Target, a CopG-family ribbon-helix-helix protein from Actinomycetota (possibly one domain of it): MATTRSRRGDRPPSQRRDVGLTVPRWVKAELLDAAAALDRSAGEWVLAAAEEYGRALHDALAEVEVRRRPRVDDATFTALELTPDERDALDDQAVACGLNRSAFVTSVSRLALGEELDAVVAPLVEPG

Starting binder, a 112-residue nanobody: EVQLVESGGGLVQAGGSLRLSCVASGITISDDDLAWYRQPPGNERDWVATIVGSDTFYADSVKGRFTVSRDNAKNTLYLQMNSLEPEDTATYYCWDMDNNIWGQGTLVTVSS

Modelled complex:
């Protein structure tokens, strides 16, 4: 849509919506700091993390029983400003990994913040 | 089968109140992260409120007017909506964020 109804600059914030999820408090703090350091929104930062690390996460989870609720203490709410298409793409990646949105975003964010793949995967595995 | 069923919607005058309920069956939601979303007519689904453990979070547009809570004994999530405005008119959905399960929705219409 390229009408006069759009808005502020050529890419108006009104196309983005708050997309809710939960992450560990420390992950939220660190991703916000990392995003700010790059002059990005949290949403843009998370999308980049998903693009960079989503495949590795997917492949690591392909042969394990993924738990319904990851072992994550101290979770808090966060909202990402994403377009509907960005939200849907993120959710599709999550589903492909067998994860809900919150667990997927937490996992790729931890990878992007420098954690090892094994450490990120461990809380996602059903204890059996 | 697992499902979430919202209820409590209806027609209300501006300034009025409603309490929405979301009853879970087939799962226990007491430890889950839960949210309310709403879809105004002709618009996308917007976040309203979230409960994580005992912590609650609200969209700016509803802060101070809406309260999310849960009753674990009844396996139910609630949304108390006070000081309703016509802009609150929407279909309201509950969402179990852990299981990625949505309810069917309950319509709230606020007339002026």
């Amino acid at each position: 849509m390229a009408t006069t109804r759009s808005r502020r600059g050529d890419r108006p914030p009104s196309q983005r919506r708050d997309v809710g999820l939960t992450v560990p408090r420390w992950v939220k703090a660190e991703l916000l700091d990392a995003a700010a350091a790059l002059d990005r929104s949290a949403g843009e930062w998370v999308l980049a993390a998903a693009e960079e690390y989503g495949r590795a996460l997917h492949d690591a989870l392909a042969e394990v029983e993924v738990r319904r609720r990851p072992r994550v203490d101290d979770a808090t709410f966060t909202a990402l400003e994403l377009t509907p298409d960005e939200r849907d793409a993120l959710d599709d990646q999550a589903v492909a990994c067998g994860l809900n949105r919150s667990a997927f975003v937490t996992s790729v964010s931890r990878l992007a913040l420098g954690e090892e793949l094994d450490a990120v995967v461990a809380p996602l595995v059903e204890p059996g | 089968e697992v499902q979430l069923v919202e209820s409590g919607g209806g027609l209300v005058q501006a300034g009025g109140s409603l309490r929405l309920s979301c009853v879970a069956s087939g799962i226990t939601i007491s430890d889950d992260d839960l949210a309310w979303y709403r879809q105004p007519p002709g618009n996308e689904r917007d976040w309203v409120a979230t409960i994580v453990g005992s912590d609650t979070f609200y969209a700016d547009s509803v802060k101070g007017r809406f309260t999310v809570s849960r009753d674990n004994a009844k396996n139910t999530l609630y949304l108390q909506m006070n000081s309703l405005e016509p802009e609150d008119t929407a279909t309201y959905y509950c969402w179990d964020m852990d299981n990625n399960i949505w309810g069917q929705g309950t319509l709230v219409t606020v007339s002026s």

The site spans target strands (R17, D18, G20 to T22, A75, F77), loops (R8, G9, R69 to R71, N100) and helices (P84, R87, D88, V95, R101, S102). Numbering runs sequentially along each chain, without an antibody scheme. Every complex here is modeled, and every binding outcome is a prediction drawn from those models. Mutations are always in the binder, and the starting design, which has no reliable pose, is our first running best.

## Positions 32 and 98

What happens with D to Q at position 32 in CDR1 and D to I at position 98 in CDR3, neither of which has known contacts yet?

The design ranks far higher and becomes the running best. The backbone of I98 hydrogen-bonds to target N100, while Q32 finds no steady partner. Isoleucine may steady the loop, but the mutations share the credit.

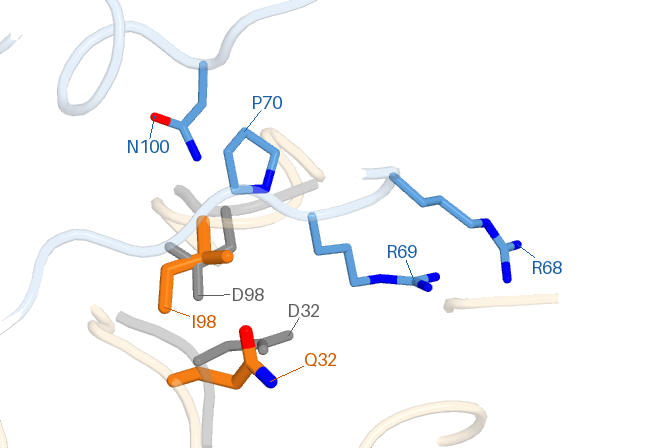
D to Q at position 32 and D to I at position 98 near target R68 to P70 and N100, with old side chains gray, new ones orange and target residues blue. Only one of the repeated predictions is pictured each time, with dashes for its possible hydrogen bonds; the text counts only contacts that most of the models share.

## Positions 33 and 57

Binder D33 hydrogen-bonds to and rests against target T22, and F57 in CDR2 lies on target F77. How do D to Y at position 33 and F to E at position 57 fare?

They are predicted to be very damaging, and no dependable pose remains. Plausibly, tyrosine crowds T22, or glutamate is a poor neighbor for an aromatic ring.

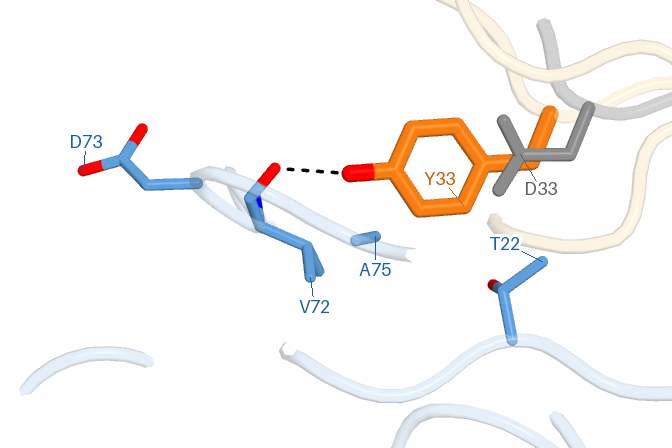
D to Y at position 33, with target T22, V72, D73 and A75.

## Positions 57 and 99

Binder F57 touches target F77, while N99 in CDR3 lies against target R69 and hydrogen-bonds to it. What about F to Y at position 57 with N to F at position 99?

The pair is predicted to be tolerated, ranking about level, so the running best stands. Y57 still meets F77, F99 leans on target R68 and R69, and binder D31 gains a backbone hydrogen bond to R69. These gains may offset the lost asparagine bond.

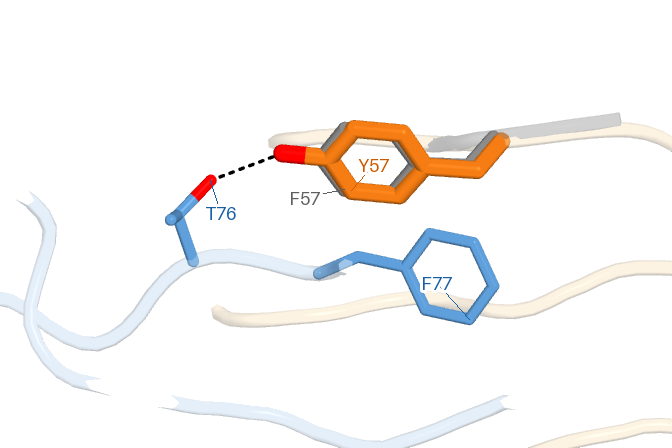
F to Y at position 57, with target T76 and F77.

## Positions 50 and 98

Binder T50 in CDR2 also touches target F77, and I98 has its backbone bond to target N100. Is there room for T to Y at position 50 and I to L at position 98?

This design ranks far lower and cannot be placed reliably. Tyrosine may be too large beside F77, though leucine could also contribute.

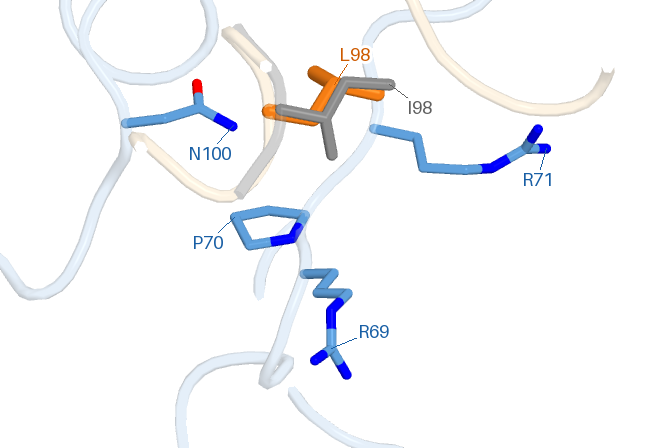
I to L at position 98, laid onto the earlier pose, with target R69 to R71 and N100.

## Positions 33 and 98

Binder D33 holds target T22, and I98 bonds to target N100. What follows from D to E at position 33 with I to T at position 98?

Together they are expected to hurt badly, leaving the pose uncertain. Threonine offers less hydrophobic surface and glutamate shifts a charge outward, but this design cannot separate the two effects.

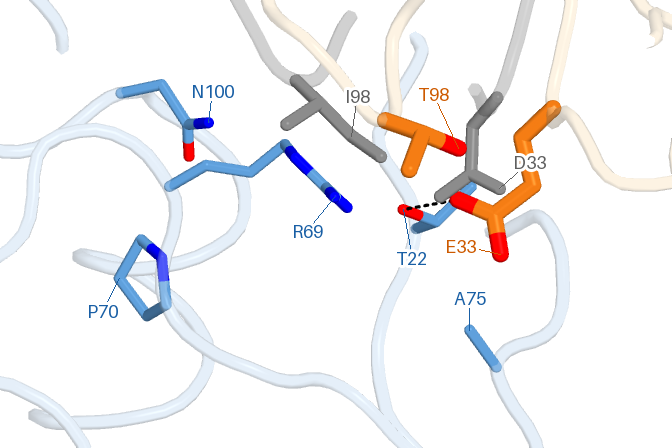
D to E at position 33 and I to T at position 98, with target T22, R69, P70, A75 and N100.

## Position 98

Binder I98 bonds to target N100 through its backbone, so does I to L at position 98 matter by itself?

It ranks lower and is dropped. L98 keeps the bond, so the contacts do not explain the decline. Isoleucine branches closer to the backbone, which may suit this loop's shape.

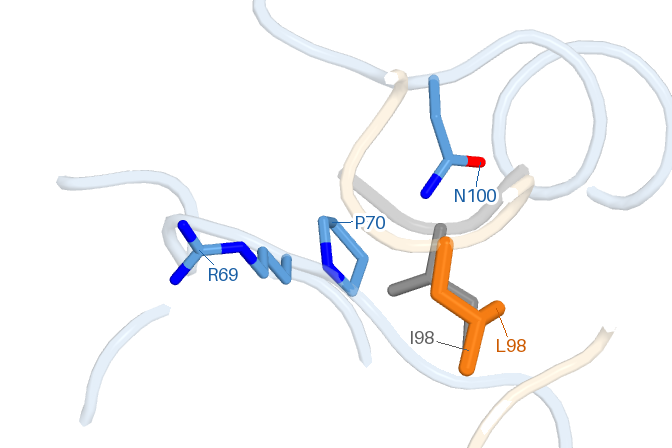
I to L at position 98, with target R69, P70 and N100.

## Position 99

Binder N99 touches and hydrogen-bonds to target R69. What does N to G at position 99 do?

It is predicted to be advantageous and joins the running best. G99 only grazes R69, but binder Q32 now hydrogen-bonds to that arginine and D96 forms a salt bridge with it. Binder R45 gains a backbone hydrogen bond to target R87, while Y37 loses its bond to the backbone of target G20. Glycine's flexibility probably lets its neighbors settle around R69.

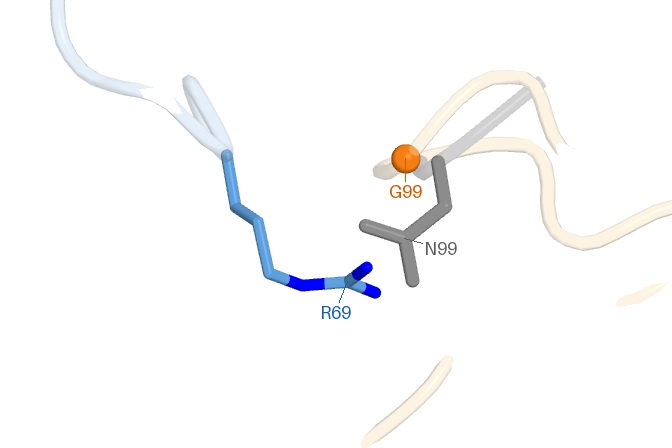
N to G at position 99, with target R69.

## Positions 57 and 98

Besides its backbone bond, binder I98 now nestles against target R69 and R71, and F57 remains on target F77. Where do F to Y at position 57 and I to D at position 98 leave us?

The design ranks much lower. Y57 keeps F77 and D98 keeps the backbone bond, but the packing against both arginines disappears. Binder D31 also loses a backbone bond to R71, and E44 leaves target R17. Arginine's hydrocarbon stem may favor a nonpolar partner here.

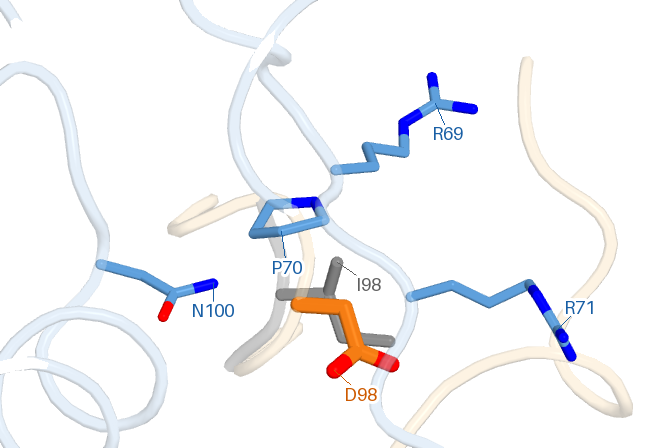
I to D at position 98, with target R69 to R71 and N100.

## Positions 57 and 98, with leucines

Can F to L at position 57 and I to L at position 98 stand in for the ring on target F77 and the isoleucine on target R69 and R71?

They are expected to hurt severely, and no clear pose emerges. L98 already ranked lower alone, and losing the ring likely adds to the cost.

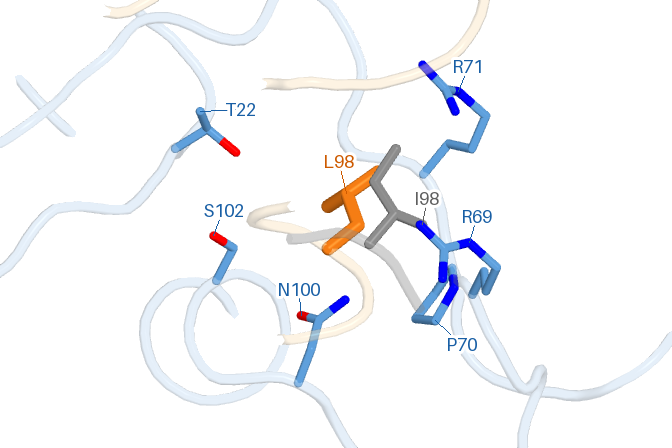
I to L at position 98, with target T22, R69 to R71, N100 and S102.

## Position 33

In the running best, binder D33 only hydrogen-bonds to target T22. What does D to E at position 33 do on its own?

It is expected to help, and we carry it forward. E33 keeps the bond and also lies against T22, probably thanks to its extra methylene. That casts suspicion on T98 in the earlier pairing, although position 99 has changed since.

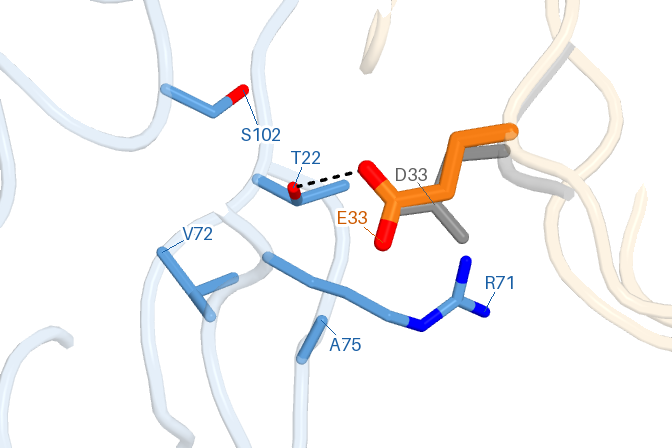
D to E at position 33, with target T22, R71, V72, A75 and S102.

## Positions 52 and 98

Binder V52 in CDR2 touches target T22, and I98 touches target R69 and R71. What comes of V to I at position 52 with I to V at position 98?

The swap ranks lower. I52 adds contact with target F77, while V98 keeps R69 and the backbone bond but loses R71. Valine has isoleucine's branching yet apparently lacks the reach.

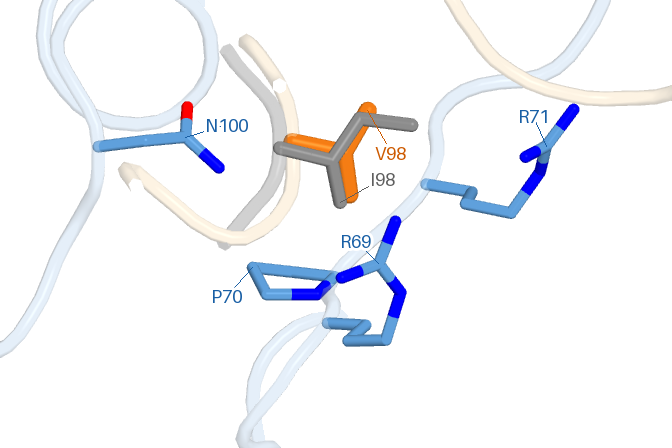
I to V at position 98, with target R69 to R71 and N100.

## Positions 97 and 98

In CDR3, binder M97 rests on target L21, and I98 on the target's arginine loop. How are M to D at position 97 and I to N at position 98 received?

They are predicted to be highly damaging, with no trustworthy pose. Both replace nonpolar side chains with short polar ones, which likely undoes the loop's packing.

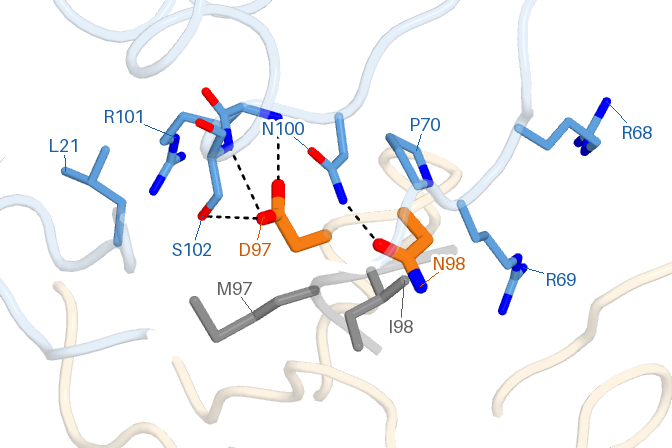
M to D at position 97 and I to N at position 98, with target L21, R68 to P70 and N100 to S102.

## Positions 97 and 100

Binder M97 sits on target L21, while the binder's own N100 just brushes target V95. What about M to E at position 97 with N to W at position 100?

This design ranks far lower, and its pose shifts. E97 trades L21 for a hydrogen bond to target S102, W100 lies on target N100 and R101, and binder V52 reaches target A75. Binder D31, Q32 and W95 lose their links to target R71, R69 and R101, respectively. The new contacts seem poor compensation.

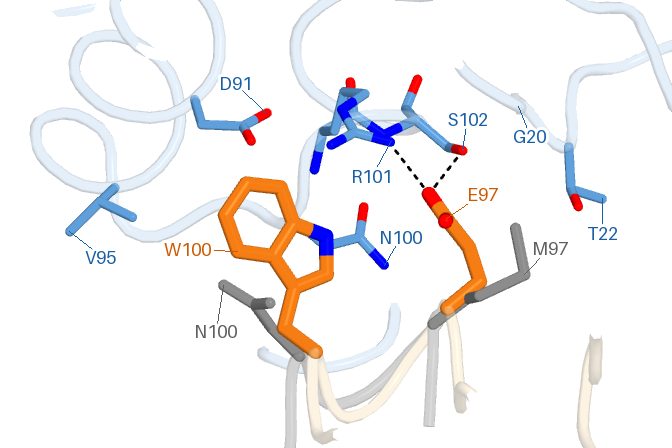
M to E at position 97 and N to W at position 100, with target G20, T22, D91, V95 and N100 to S102.

## Positions 33 and 99

Binder E33 grips target T22, and G99 skims target R69. What is the effect of E to F at position 33 and G to Y at position 99?

They are expected to hurt greatly, and the pose becomes unreliable. A ring at 99 was tolerated earlier, so losing the hydrogen bond to T22 is the likelier cause.

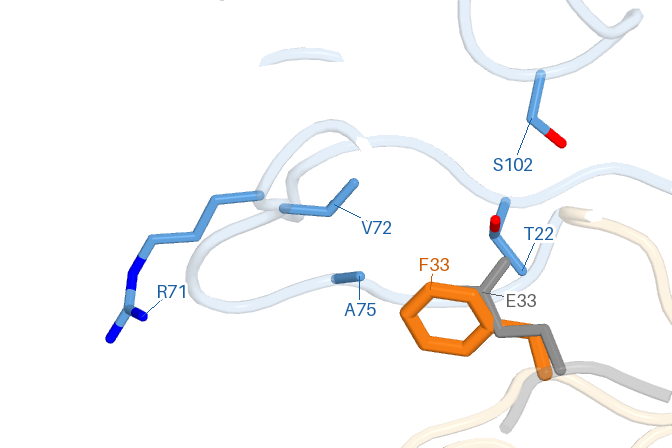
E to F at position 33, with target T22, R71, V72, A75 and S102.

## Positions 57 and 95

Binder F57 contacts target F77, and W95, at the base of CDR3, contacts target R101. How does F to Y at position 57 do with W to Q at position 95?

The design ranks higher, and both mutations enter the running best. Y57 stays on F77, and Q95 has no lasting target contact. The contacts do not account for this gain, and neither mutation is tested alone.

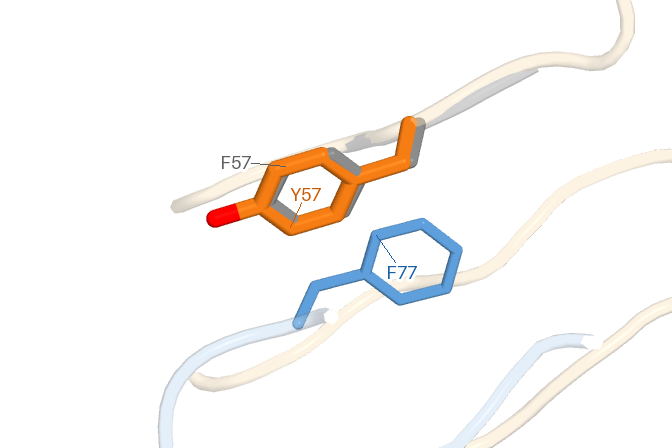
F to Y at position 57, with target F77.

## Position 50

Binder T50 lies against target F77. Does T to R at position 50 suit that spot?

It is predicted to be severely damaging, leaving no credible pose. Arginine can pair with aromatic rings, but like tyrosine before it, it is probably too bulky here.

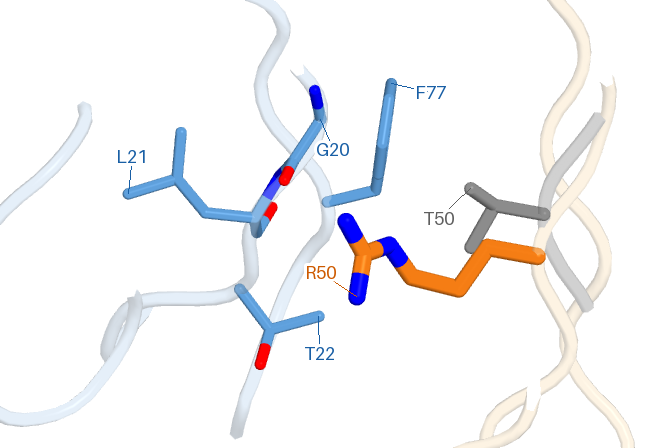
T to R at position 50, with target G20 to T22 and F77.

## Positions 33 and 98, with aspartates

Binder E33 holds target T22, and I98 lies along target R69 and R71. What happens with E to D at position 33 and I to D at position 98?

The design ranks lower and is set aside. D33 keeps only its hydrogen bond, while D98 retains the backbone bond and forms a salt bridge with R71. That charge pair apparently cannot repay the packing lost at both positions.

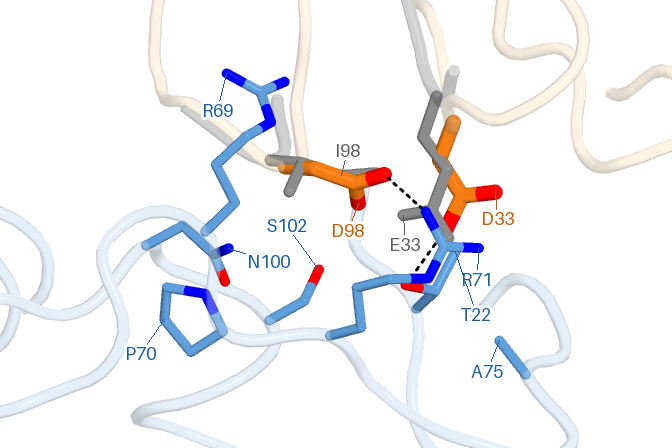
E to D at position 33 and I to D at position 98, with target T22, R69 to R71, A75, N100 and S102.

## What this target wants

The best design overall carries Q32, E33, Y57, Q95, I98 and G99. It ranks far higher than the start and has a confidently predicted interface.

Final binder: EVQLVESGGGLVQAGGSLRLSCVASGITISDQELAWYRQPPGNERDWVATIVGSDTYYADSVKGRFTVSRDNAKNTLYLQMNSLEPEDTATYYCQDMIGNIWGQGTLVTVSS

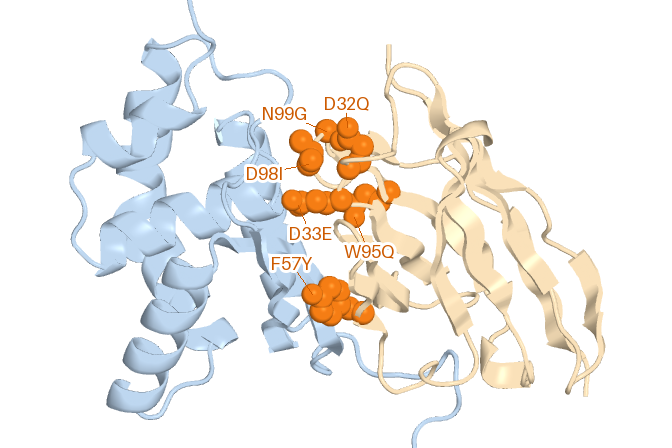
The whole final complex, with the target pale blue, the binder pale orange and side chains that differ from the start as orange spheres.

In CDR3, the predictions favor nonpolar M97 on target L21, isoleucine at 98 against target R69 and R71, and flexible glycine at 99. Binder Q32 and D96 supply polar partners for R69. They also favor glutamate at 33 for target T22, and a small residue at 50 with an aromatic one at 57 for target F77.

The untested framework contributes too: binder Y37 hydrogen-bonds to target R101, W47 lies on target D18 and F77, and E44 and D46 form salt bridges with target R87 and R17, respectively. Like charges remain close, with binder R38 near target R8 and E44 near target D88.

The predictions disfavor bulk at 50 and any tested replacement for I98, even leucine. On the weaker evidence of paired mutations, they also disfavor rings at 33, acids at 97 and loss of the ring at 57.